A surface that mixes charged and greasy side chains poses an awkward problem for a binder. It must cover the nonpolar atoms without stranding nearby charges away from water or a partner. This site on phosphoglycolate phosphatase is such a surface, with leucine, isoleucine and valine lying among lysines, aspartates and glutamates.

The target sequence: MKFKAVLFDLDGTLVNSLIDIADSINKVLQGNQLPTHSYEVINNFIGSGLRVLVTKALPETHRNEENIEKHFQAMMLNYRDNCTNKTIVYDGITELLEQLKSRNIKMAILSNKADELTKKIGLTLFPDYFEIVMGLKSEATKKPNPAAAIEISNDLGFSVEEILYVGDSDIDMQTARNANMYAVGVTWGYRPKEELLAEGAQSIINHPLDLLELL

The starting design, a 73-residue minibinder: MDEEEFRLYLRLFREAMGRLRGRVSSAYYRSFFRYFARQRRAGADGEEVLRELARAAGMSDEEFEAFMAEVRR

Here is the predicted structure of the unmutated complex.
Amino acid sequence: MKFKAVLFDLDGTLVNSLIDIADSINKVLQGNQLPTHSYEVINNFIGSGLRVLVTKALPETHRNEENIEKHFQAMMLNYRDNCTNKTIVYDGITELLEQLKSRNIKMAILSNKADELTKKIGLTLFPDYFEIVMGLKSEATKKPNPAAAIEISNDLGFSVEEILYVGDSDIDMQTARNANMYAVGVTWGYRPKEELLAEGAQSIINHPLDLLELL
Amino acid sequence: MDEEEFRLYLRLFREAMGRLRGRVSSAYYRSFFRYFARQRRAGADGEEVLRELARAAGMSDEEFEAFMAEVRR
Repeated sequence: MKFKAVLFDLDGTLVNSLIDIADSINKVLQGNQLPTHSYEVINNFIGSGLRVLVTKALPETHRNEENIEKHFQAMMLNYRDNCTNKTIVYDGITELLEQLKSRNIKMAILSNKADELTKKIGLTLFPDYFEIVMGLKSEATKKPNPAAAIEISNDLGFSVEEILYVGDSDIDMQTARNANMYAVGVTWGYRPKEELLAEGAQSIINHPLDLLELL
Repeated sequence: MDEEEFRLYLRLFREAMGRLRGRVSSAYYRSFFRYFARQRRAGADGEEVLRELARAAGMSDEEFEAFMAEVRR
């Protein structure tokens, strides 16, 4: 099997967005006189979108729909303006993208982060690498639903079997399996290796350049 | 895409991003422009891609619809 394209998750795979996310939600919590969280705790809330993150960050006594919506809207306002402040590219990612580009391997981003934020971050930090940069456009197509991944496959013009799906979470492994793409789990992101294997990772890589061995 | 259609979309992109004057760096503008051009060459709907990039640059849906109505006159 010869792979022609790579589909990447964004947060925890291409970029470490933990600090910008954590600073934004903690600022919202402080502004409402609610308890804040360590970076370690916030790290466990990332991966299912910012509304879920806000819900988990609120005290249980504050998790009614009205409070969730209020804090989610405040989070979105703060994070939108601050999503590229301390968000950094993981070591080795830029070198990997250059190698893929030089080999004419097509690249796309697929994230459960809102589409406008995904495009802002992805196009700002990775100019001229990605054929498609796609975030969440509809709750109905949210990962692990394979619909968005399959759409990317069709738009790139490659079969799902020709695509490596690279991600750092159980949701990514489930998405790859559901789309019949080759599932690659990365160890430098937010979730542990054991979770990735349990959810069907077909390869585990410890450094971005290790991906080249699968091509 | 024919040259006249391409020039139309370049003008639309510049006008849309111009409404965000002071918020858009040269590198950011160039990255969005190149992505837009790539999507158009691949056959994507130009208005749809422009809308998505306008959102990414901070334009509200209401601002975008007003912009498109103005341009279509």

The binder faces the target with its second and third helices. Each design below mutates the working design, meaning the best one so far, and is compared with it. All structures and binding changes here come from computation, not from experiments.

## Design 1: A42R

The binder's Ala42, in helix 2, has no consistent contact with the target. What happens when A42R puts a long, positive side chain there?

Result: The mutation is predicted to strengthen binding, and it enters the working design. Arg42 rests against the target's Ile132 and Asp155. Its length probably lets it reach surface that alanine cannot, and its charge suits an acidic neighbour.

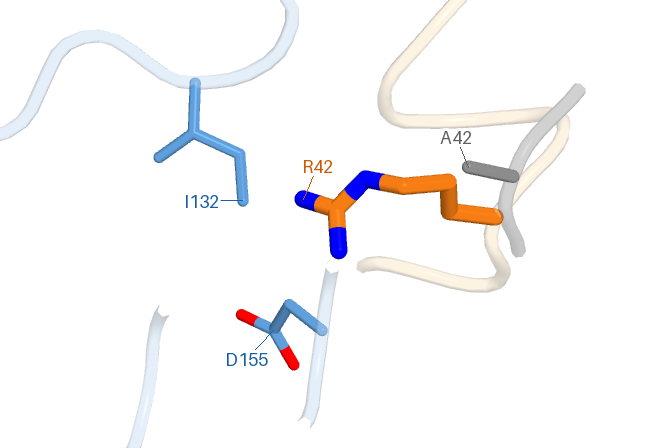
A42R beside the target's Ile132 and Asp155, with the old side chain in gray, the new one in orange and target residues in blue. The close-ups each come from a single predicted structure, whose polar contacts are dashed; a bond that most other predictions lack is treated as absent in the text.

## Design 2: A56V

Ala56, in binder helix 3, sits against the target's Glu116 and Lys120. How does the bulkier, branched side chain of A56V fare?

Result: Predicted binding is much weaker, so alanine stays. Val56 touches both residues plus the target's Lys119, but the binder's Glu52 loses its salt bridge to that lysine. The added bulk seems to disturb a close fit.

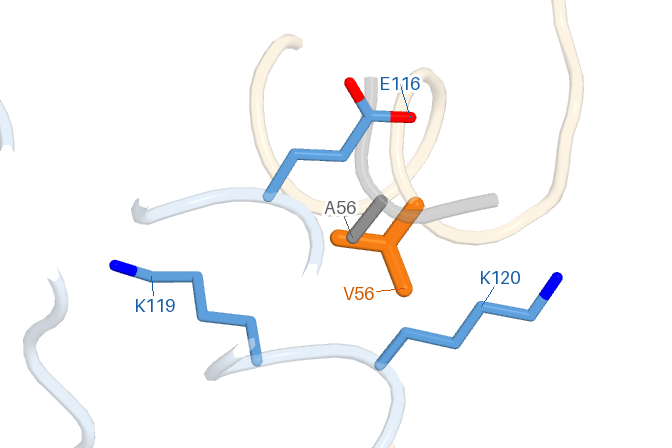
A56V with the target's Glu116, Lys119 and Lys120.

## Design 3: Y28M

Tyr28, in binder helix 2, leans on the target's Lys120 and Thr124. What does Y28M do by exchanging the ring for a flexible chain?

Result: This design comes out ahead in the prediction and becomes the working design. Met28 only grazes the same residues, so the contacts do not explain the gain. A slimmer side chain may simply be easier to accommodate.

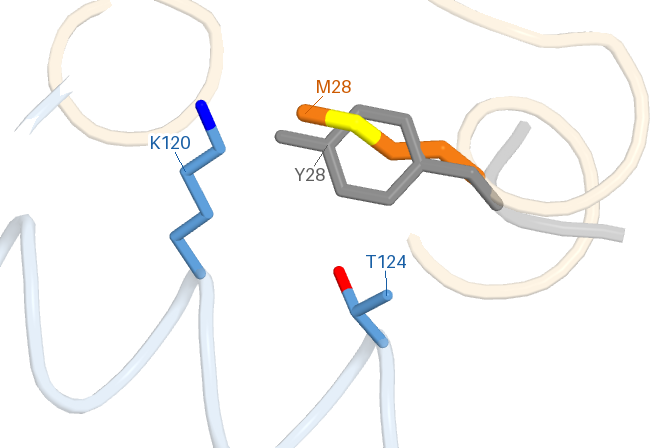
Y28M with the target's Lys120 and Thr124.

## Design 4: R55A

In binder helix 3, Arg55 lies against the target's Glu116. Does trimming it with R55A matter?

Result: Predicted binding is about the same, and the mutation is not kept. Ala55 hardly reaches Glu116, while the binder's Ala56 picks up contact with the target's Lys119. Despite having an opposite charge nearby, the arginine apparently contributes little.

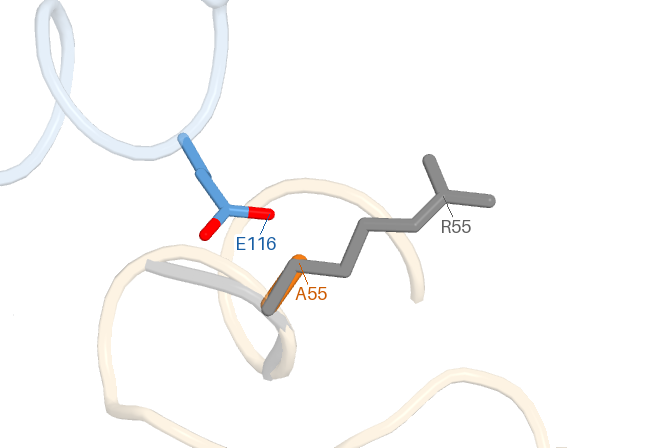
R55A beside the target's Glu116.

## Design 5: Y9W

Tyr9 belongs to binder helix 1 and makes no lasting contact with the target. What comes of enlarging its ring with Y9W?

Result: Y9W is predicted to improve binding and is carried forward. Trp9 also stays off the target, although the binder's Arg42 regains packing against the target's Asp155, a contact that comes and goes. Any benefit is probably indirect, perhaps through how the binder's helices sit together.

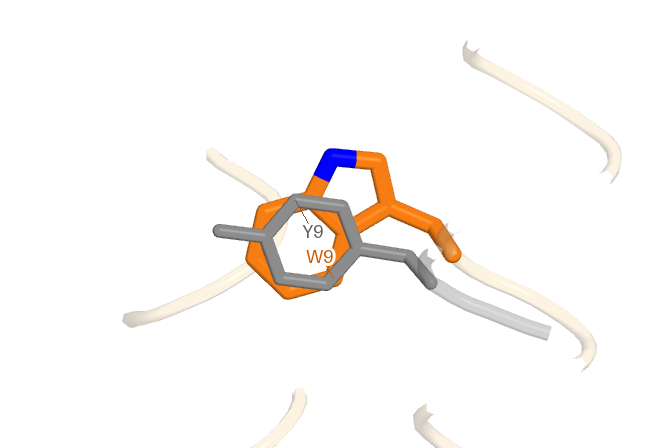
Y9W, with no target residue near enough to be drawn.

## Design 6: R55A

With Trp9 in place, the binder's Arg55 still lies against the target's Glu116. How does R55A behave in this setting?

Result: Again the prediction shows no real change in binding, and the working design stands. Ala55 just brushes Glu116, and the binder's Arg42 no longer packs against the target's Asp155. Neither contact appears to count for much.

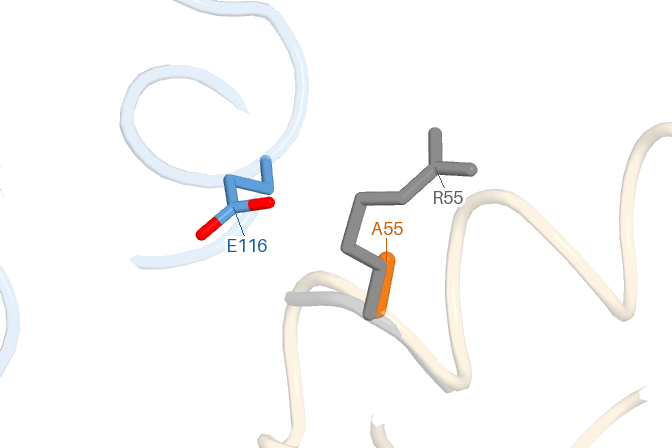
R55A and the target's Glu116.

## Design 7: R21P, R40L and R55A

The binder's Arg21, in a loop, and Arg40, in helix 2, have no regular target partners, while its Arg55 touches the target's Glu116. What if R21P, R40L and R55A replace all three?

Result: Predicted binding is stronger, and all three mutations join the working design. Pro21 and Leu40 do not engage the target, Ala55 scarcely meets Glu116, and the binder's Arg42 loses its packing with the target's Asp155. These contacts do not account for the gain. R55A was neutral alone, which points to the other two mutations or the combination, possibly acting on the binder's fold or net charge.

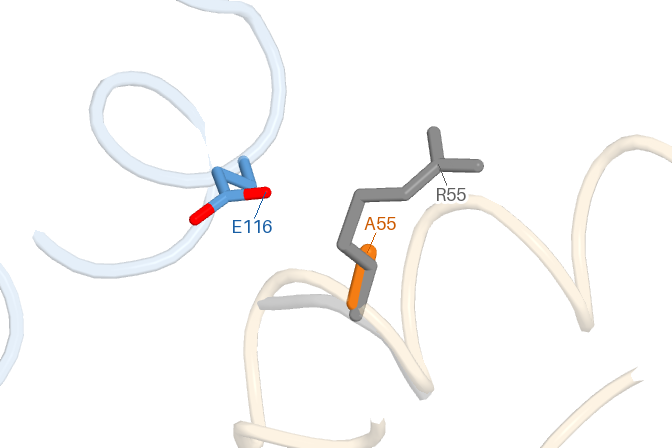
R55A next to the target's Glu116.

## Design 8: M28T, Y35V and A56R

Tyr35, in binder helix 2, covers the target's Leu123, Ile132 and Val133 and hydrogen-bonds to the Val133 backbone. The binder's Met28 grazes target Thr124, and its Ala56 meets target Glu116 and Lys120. What do M28T, Y35V and A56R do together?

Result: They are predicted to weaken binding greatly and are dropped. The binder cannot be placed reliably, so its new contacts are unknown. Losing the ring and crowding position 56 are both plausible causes, but this design cannot separate them from each other or from M28T.

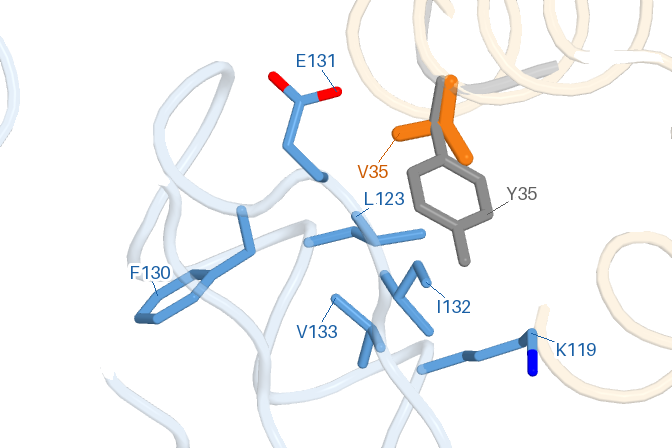
Y35V laid onto the earlier design's pose, with target residues including Leu123, Ile132 and Val133.

## Design 9: A56E

The binder's Ala56 touches both an acid and a base on the target, Glu116 and Lys120. How is the negative charge of A56E received?

Result: The design falls far behind in the prediction and is set aside. No trustworthy pose emerges. Glutamate might be repelled by Glu116, but since uncharged valine also fares badly, lack of room is the simpler inference.

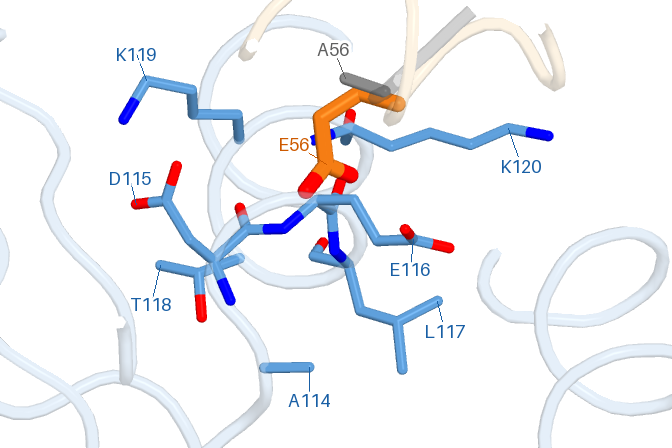
A56E laid onto the earlier design's pose, with the target's Ala114 through Lys120.

## Design 10: S31L

Ser31, in binder helix 2, hydrogen-bonds to the backbone of the target's Leu123 and touches its Pro127. What follows when S31L makes this position larger and nonpolar?

Result: S31L is predicted to impair binding severely, so serine stays. Leu31 still touches Pro127, but its side chain cannot form the hydrogen bond. The salt bridge from binder Arg38 to target Asp128 also goes, as does the contact between binder Ala56 and target Lys120. This spot likely calls for a small hydroxyl-bearing residue that can approach the backbone.

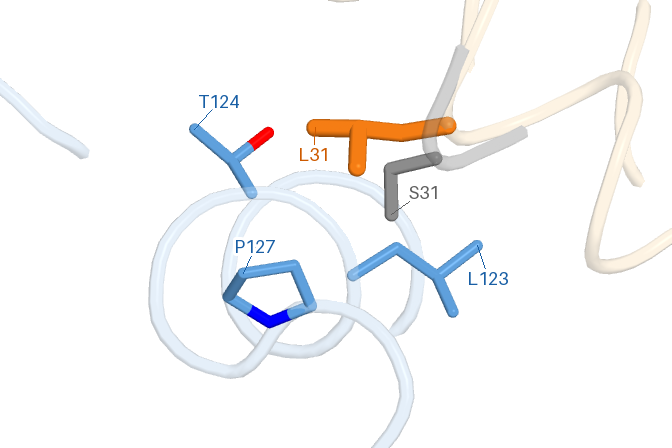
S31L with the target's Leu123, Thr124 and Pro127.

## Design 11: Y35E

The binder's Tyr35 spans the target's Leu123, Ile132 and Val133 and bonds to the backbone of the last. What is the effect of an acid here, Y35E?

Result: Predicted binding is far weaker, and tyrosine is retained. The modelled complex is too uncertain to read contacts from. Glutamate presumably gives up the ring's broad packing while bringing a charge to a nonpolar patch, where shedding water is costly.

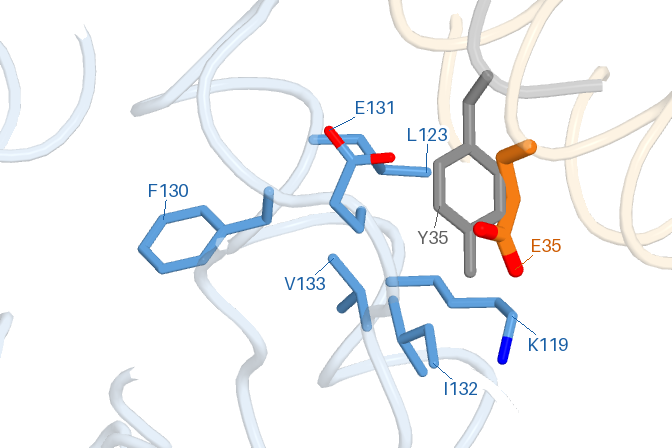
Y35E with target residues including Leu123, Ile132 and Val133.

## Design 12: A55L

Ala55 of the working design makes only glancing contact with the target's Glu116. Does a larger hydrophobic residue, A55L, change anything?

Result: The two designs are about level in predicted binding, and alanine remains. Leu55 makes the same faint contact. With arginine, alanine and leucine all behaving alike, this position seems to lie at the edge of the interface.

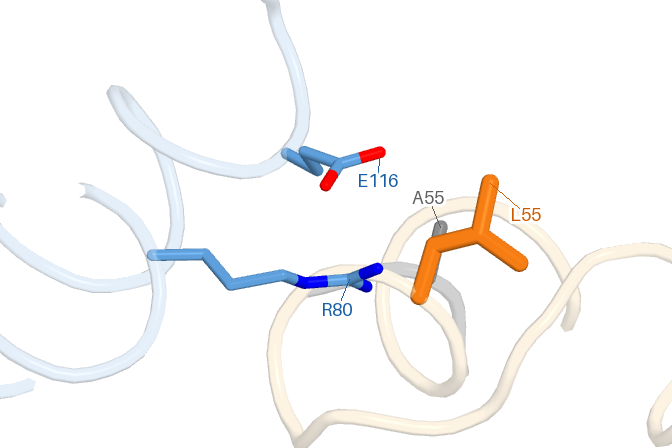
A55L with the target's Arg80 and Glu116.

## Design 13: F6L, F33Y and Q39R

Gln39, in binder helix 2, hydrogen-bonds to the backbone of the target's Glu131. The binder's Phe6 (helix 1) and Phe33 (helix 2) have no persistent target contacts. How do F6L, F33Y and Q39R fare as a set?

Result: Predicted binding is essentially unchanged, and none is adopted. Leu6 and Tyr33 remain out of contact. Arg39 trades the hydrogen bond for packing against the target's Ile132, and binder Arg42 gains a hydrogen bond to the backbone of target Leu156. The gains and the loss may offset one another.

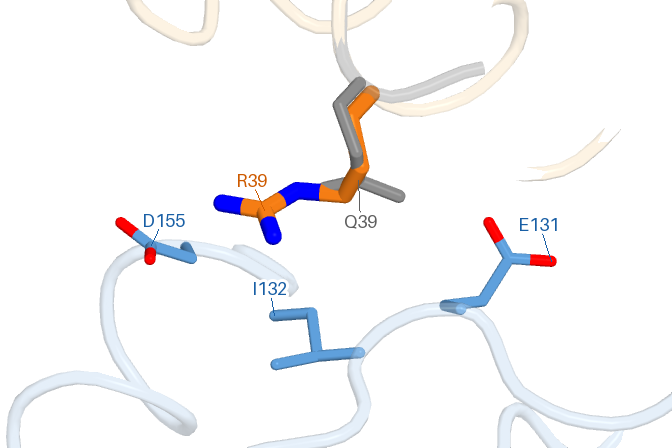
Q39R with the target's Glu131, Ile132 and Asp155.

## Design 14: R34Y, Y35I and E52D

In binder helix 2, Arg34 forms a salt bridge with the target's Asp128, and Tyr35 covers the nonpolar patch. In helix 3, Glu52 pairs with the target's Lys119 and Lys137, close to the like charge of its Asp115. What happens under R34Y, Y35I and E52D?

Result: This is a much poorer predicted binder, with no dependable pose, and it is discarded. The mutations remove a positive charge, take away a ring and shorten an acid. Each could hurt, and none can be singled out.

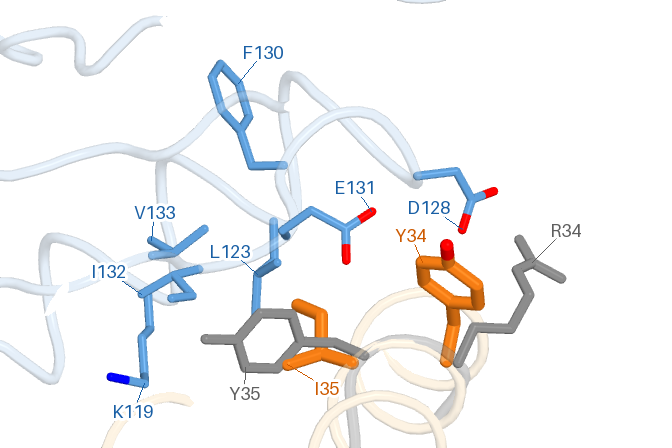
Y35I and R34Y laid onto the earlier design's pose, with target residues including Leu123, Asp128, Ile132 and Val133.

## Design 15: R34Q

The binder's Arg34 pairs with Asp128 in a target loop. What does R34Q, polar but uncharged, do on its own?

Result: It is predicted to weaken binding, so arginine stays. Gln34 barely reaches Asp128. The binder's Arg38 gains packing and a salt bridge with the target's Glu131 but loses its hydrogen bond to the backbone of target Phe130. That rearrangement apparently does not make up for the missing charge pair.

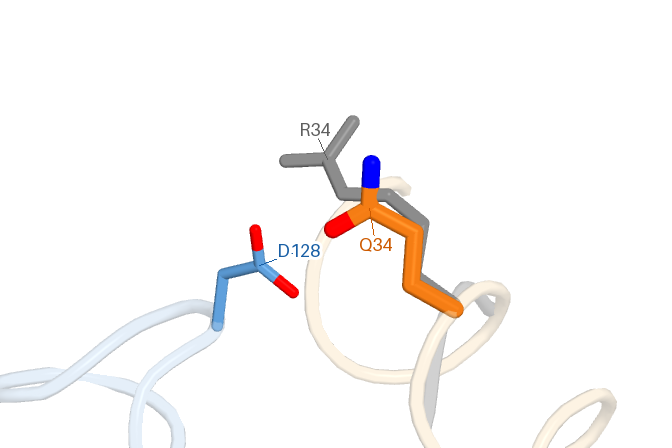
R34Q beside the target's Asp128.

## Design 16: F32Y, R38H and E52W

In binder helix 2, Phe32 rests on the target's Leu123, and Arg38 engages the target's Asp128 and Phe130 backbone. The binder's Glu52 bridges to target Lys119 and Lys137. Where do F32Y, R38H and E52W lead?

Result: The design comes out far behind in the prediction and is not pursued. Its placement on the target is uncertain. Lost salt bridges are a reasonable suspicion, although tryptophan's bulk or a new hydroxyl beside Leu123 could also contribute.

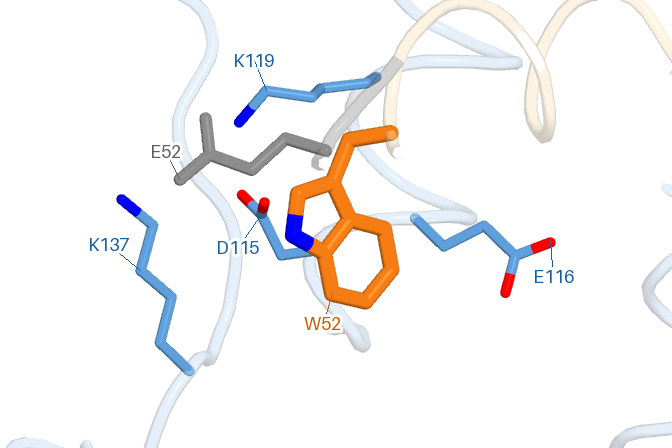
E52W with the target's Asp115, Glu116, Lys119 and Lys137.

## Design 17: S31L, L50I and R73Q

The binder's Ser31 bonds to the target's Leu123 backbone and touches its Pro127. Binder residues Leu50, in helix 3, and Arg73, at the chain's end, have no stable target contacts. How does S31L behave alongside L50I and R73Q?

Result: Predicted binding is much weaker, and the working design is unchanged. Leu31 again keeps the Pro127 contact and loses the hydrogen bond, while Ile50 and Gln73 stay clear of the target. Given its effect alone, S31L is probably enough to explain the drop.

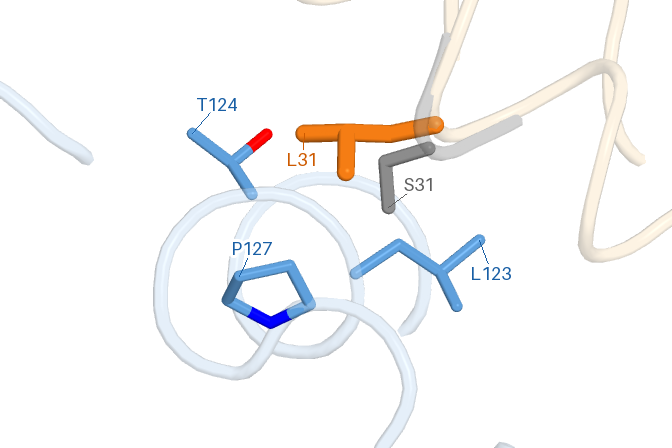
S31L near the target's Leu123, Thr124 and Pro127.

## Design 18: E52K

The binder's Glu52 forms salt bridges with the target's Lys119 and Lys137, yet also lies near the target's negative Asp115. What does reversing its charge with E52K do?

Result: The reversal is predicted to impair binding sharply and is rejected. Lys52 still touches Lys119, but the salt bridges are gone and its charge sits near that of Lys137. Binder Arg38 also loses its bridge to target Asp128. The lysines appear to matter more than Asp115 in setting which charge fits here.

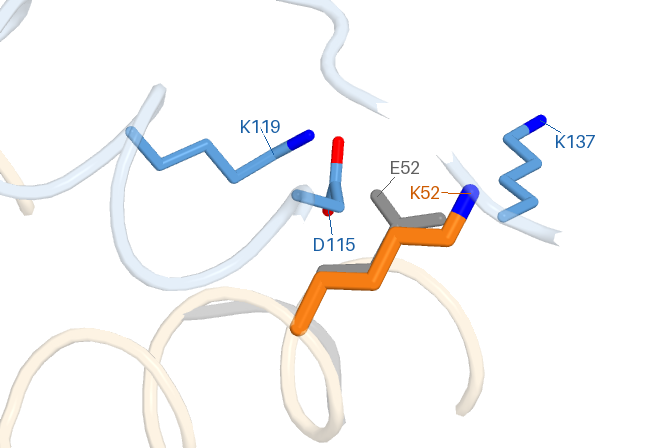
E52K with the target's Asp115, Lys119 and Lys137.

## The best design

Design 7 is the best of the series and a far better predicted binder than the start. It carries Y9W, R21P, Y28M, R40L, A42R and R55A, and its interface is modelled with confidence.

Its sequence: MDEEEFRLWLRLFREAMGRLPGRVSSAMYRSFFRYFARQLRRGADGEEVLRELAAAAGMSDEEFEAFMAEVRR

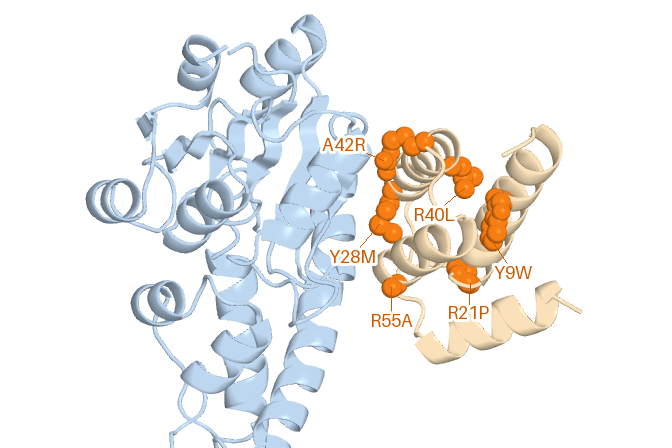
The whole final complex, with the target in pale blue, the binder in pale orange and side chains that differ from the start as orange spheres.

## What this target wants

The predictions favor an aromatic centre on binder helix 2. Tyr35 covers the target's Leu123, Ile132 and Val133 while bonding to the backbone, and every design that replaces it is a much poorer predicted binder, though only Y35E tests it alone. The binder's Phe32 adds packing on the same leucine but is never changed by itself.

Around that centre, they favor complementary charges: a glutamate at binder position 52 for the target's Lys119 and Lys137, and an arginine at 34 for the target's Asp128, which binder Arg38 also engages. A long arginine at 42 extends the interface to the target's Ile132 and the backbone of its Asp155.

Two binder positions do best small: serine at 31, for its hydrogen bond to the target backbone, and alanine at 56, close against a target helix. Methionine is preferred to tyrosine at 28, position 55 is tolerant, and changes away from the interface, such as Y9W, can improve predicted binding for reasons the contacts leave unclear. The changes to avoid, on these predictions, are added bulk at 31 or 56, loss of the ring at 35, loss of the charge at 34 and a positive charge at 52.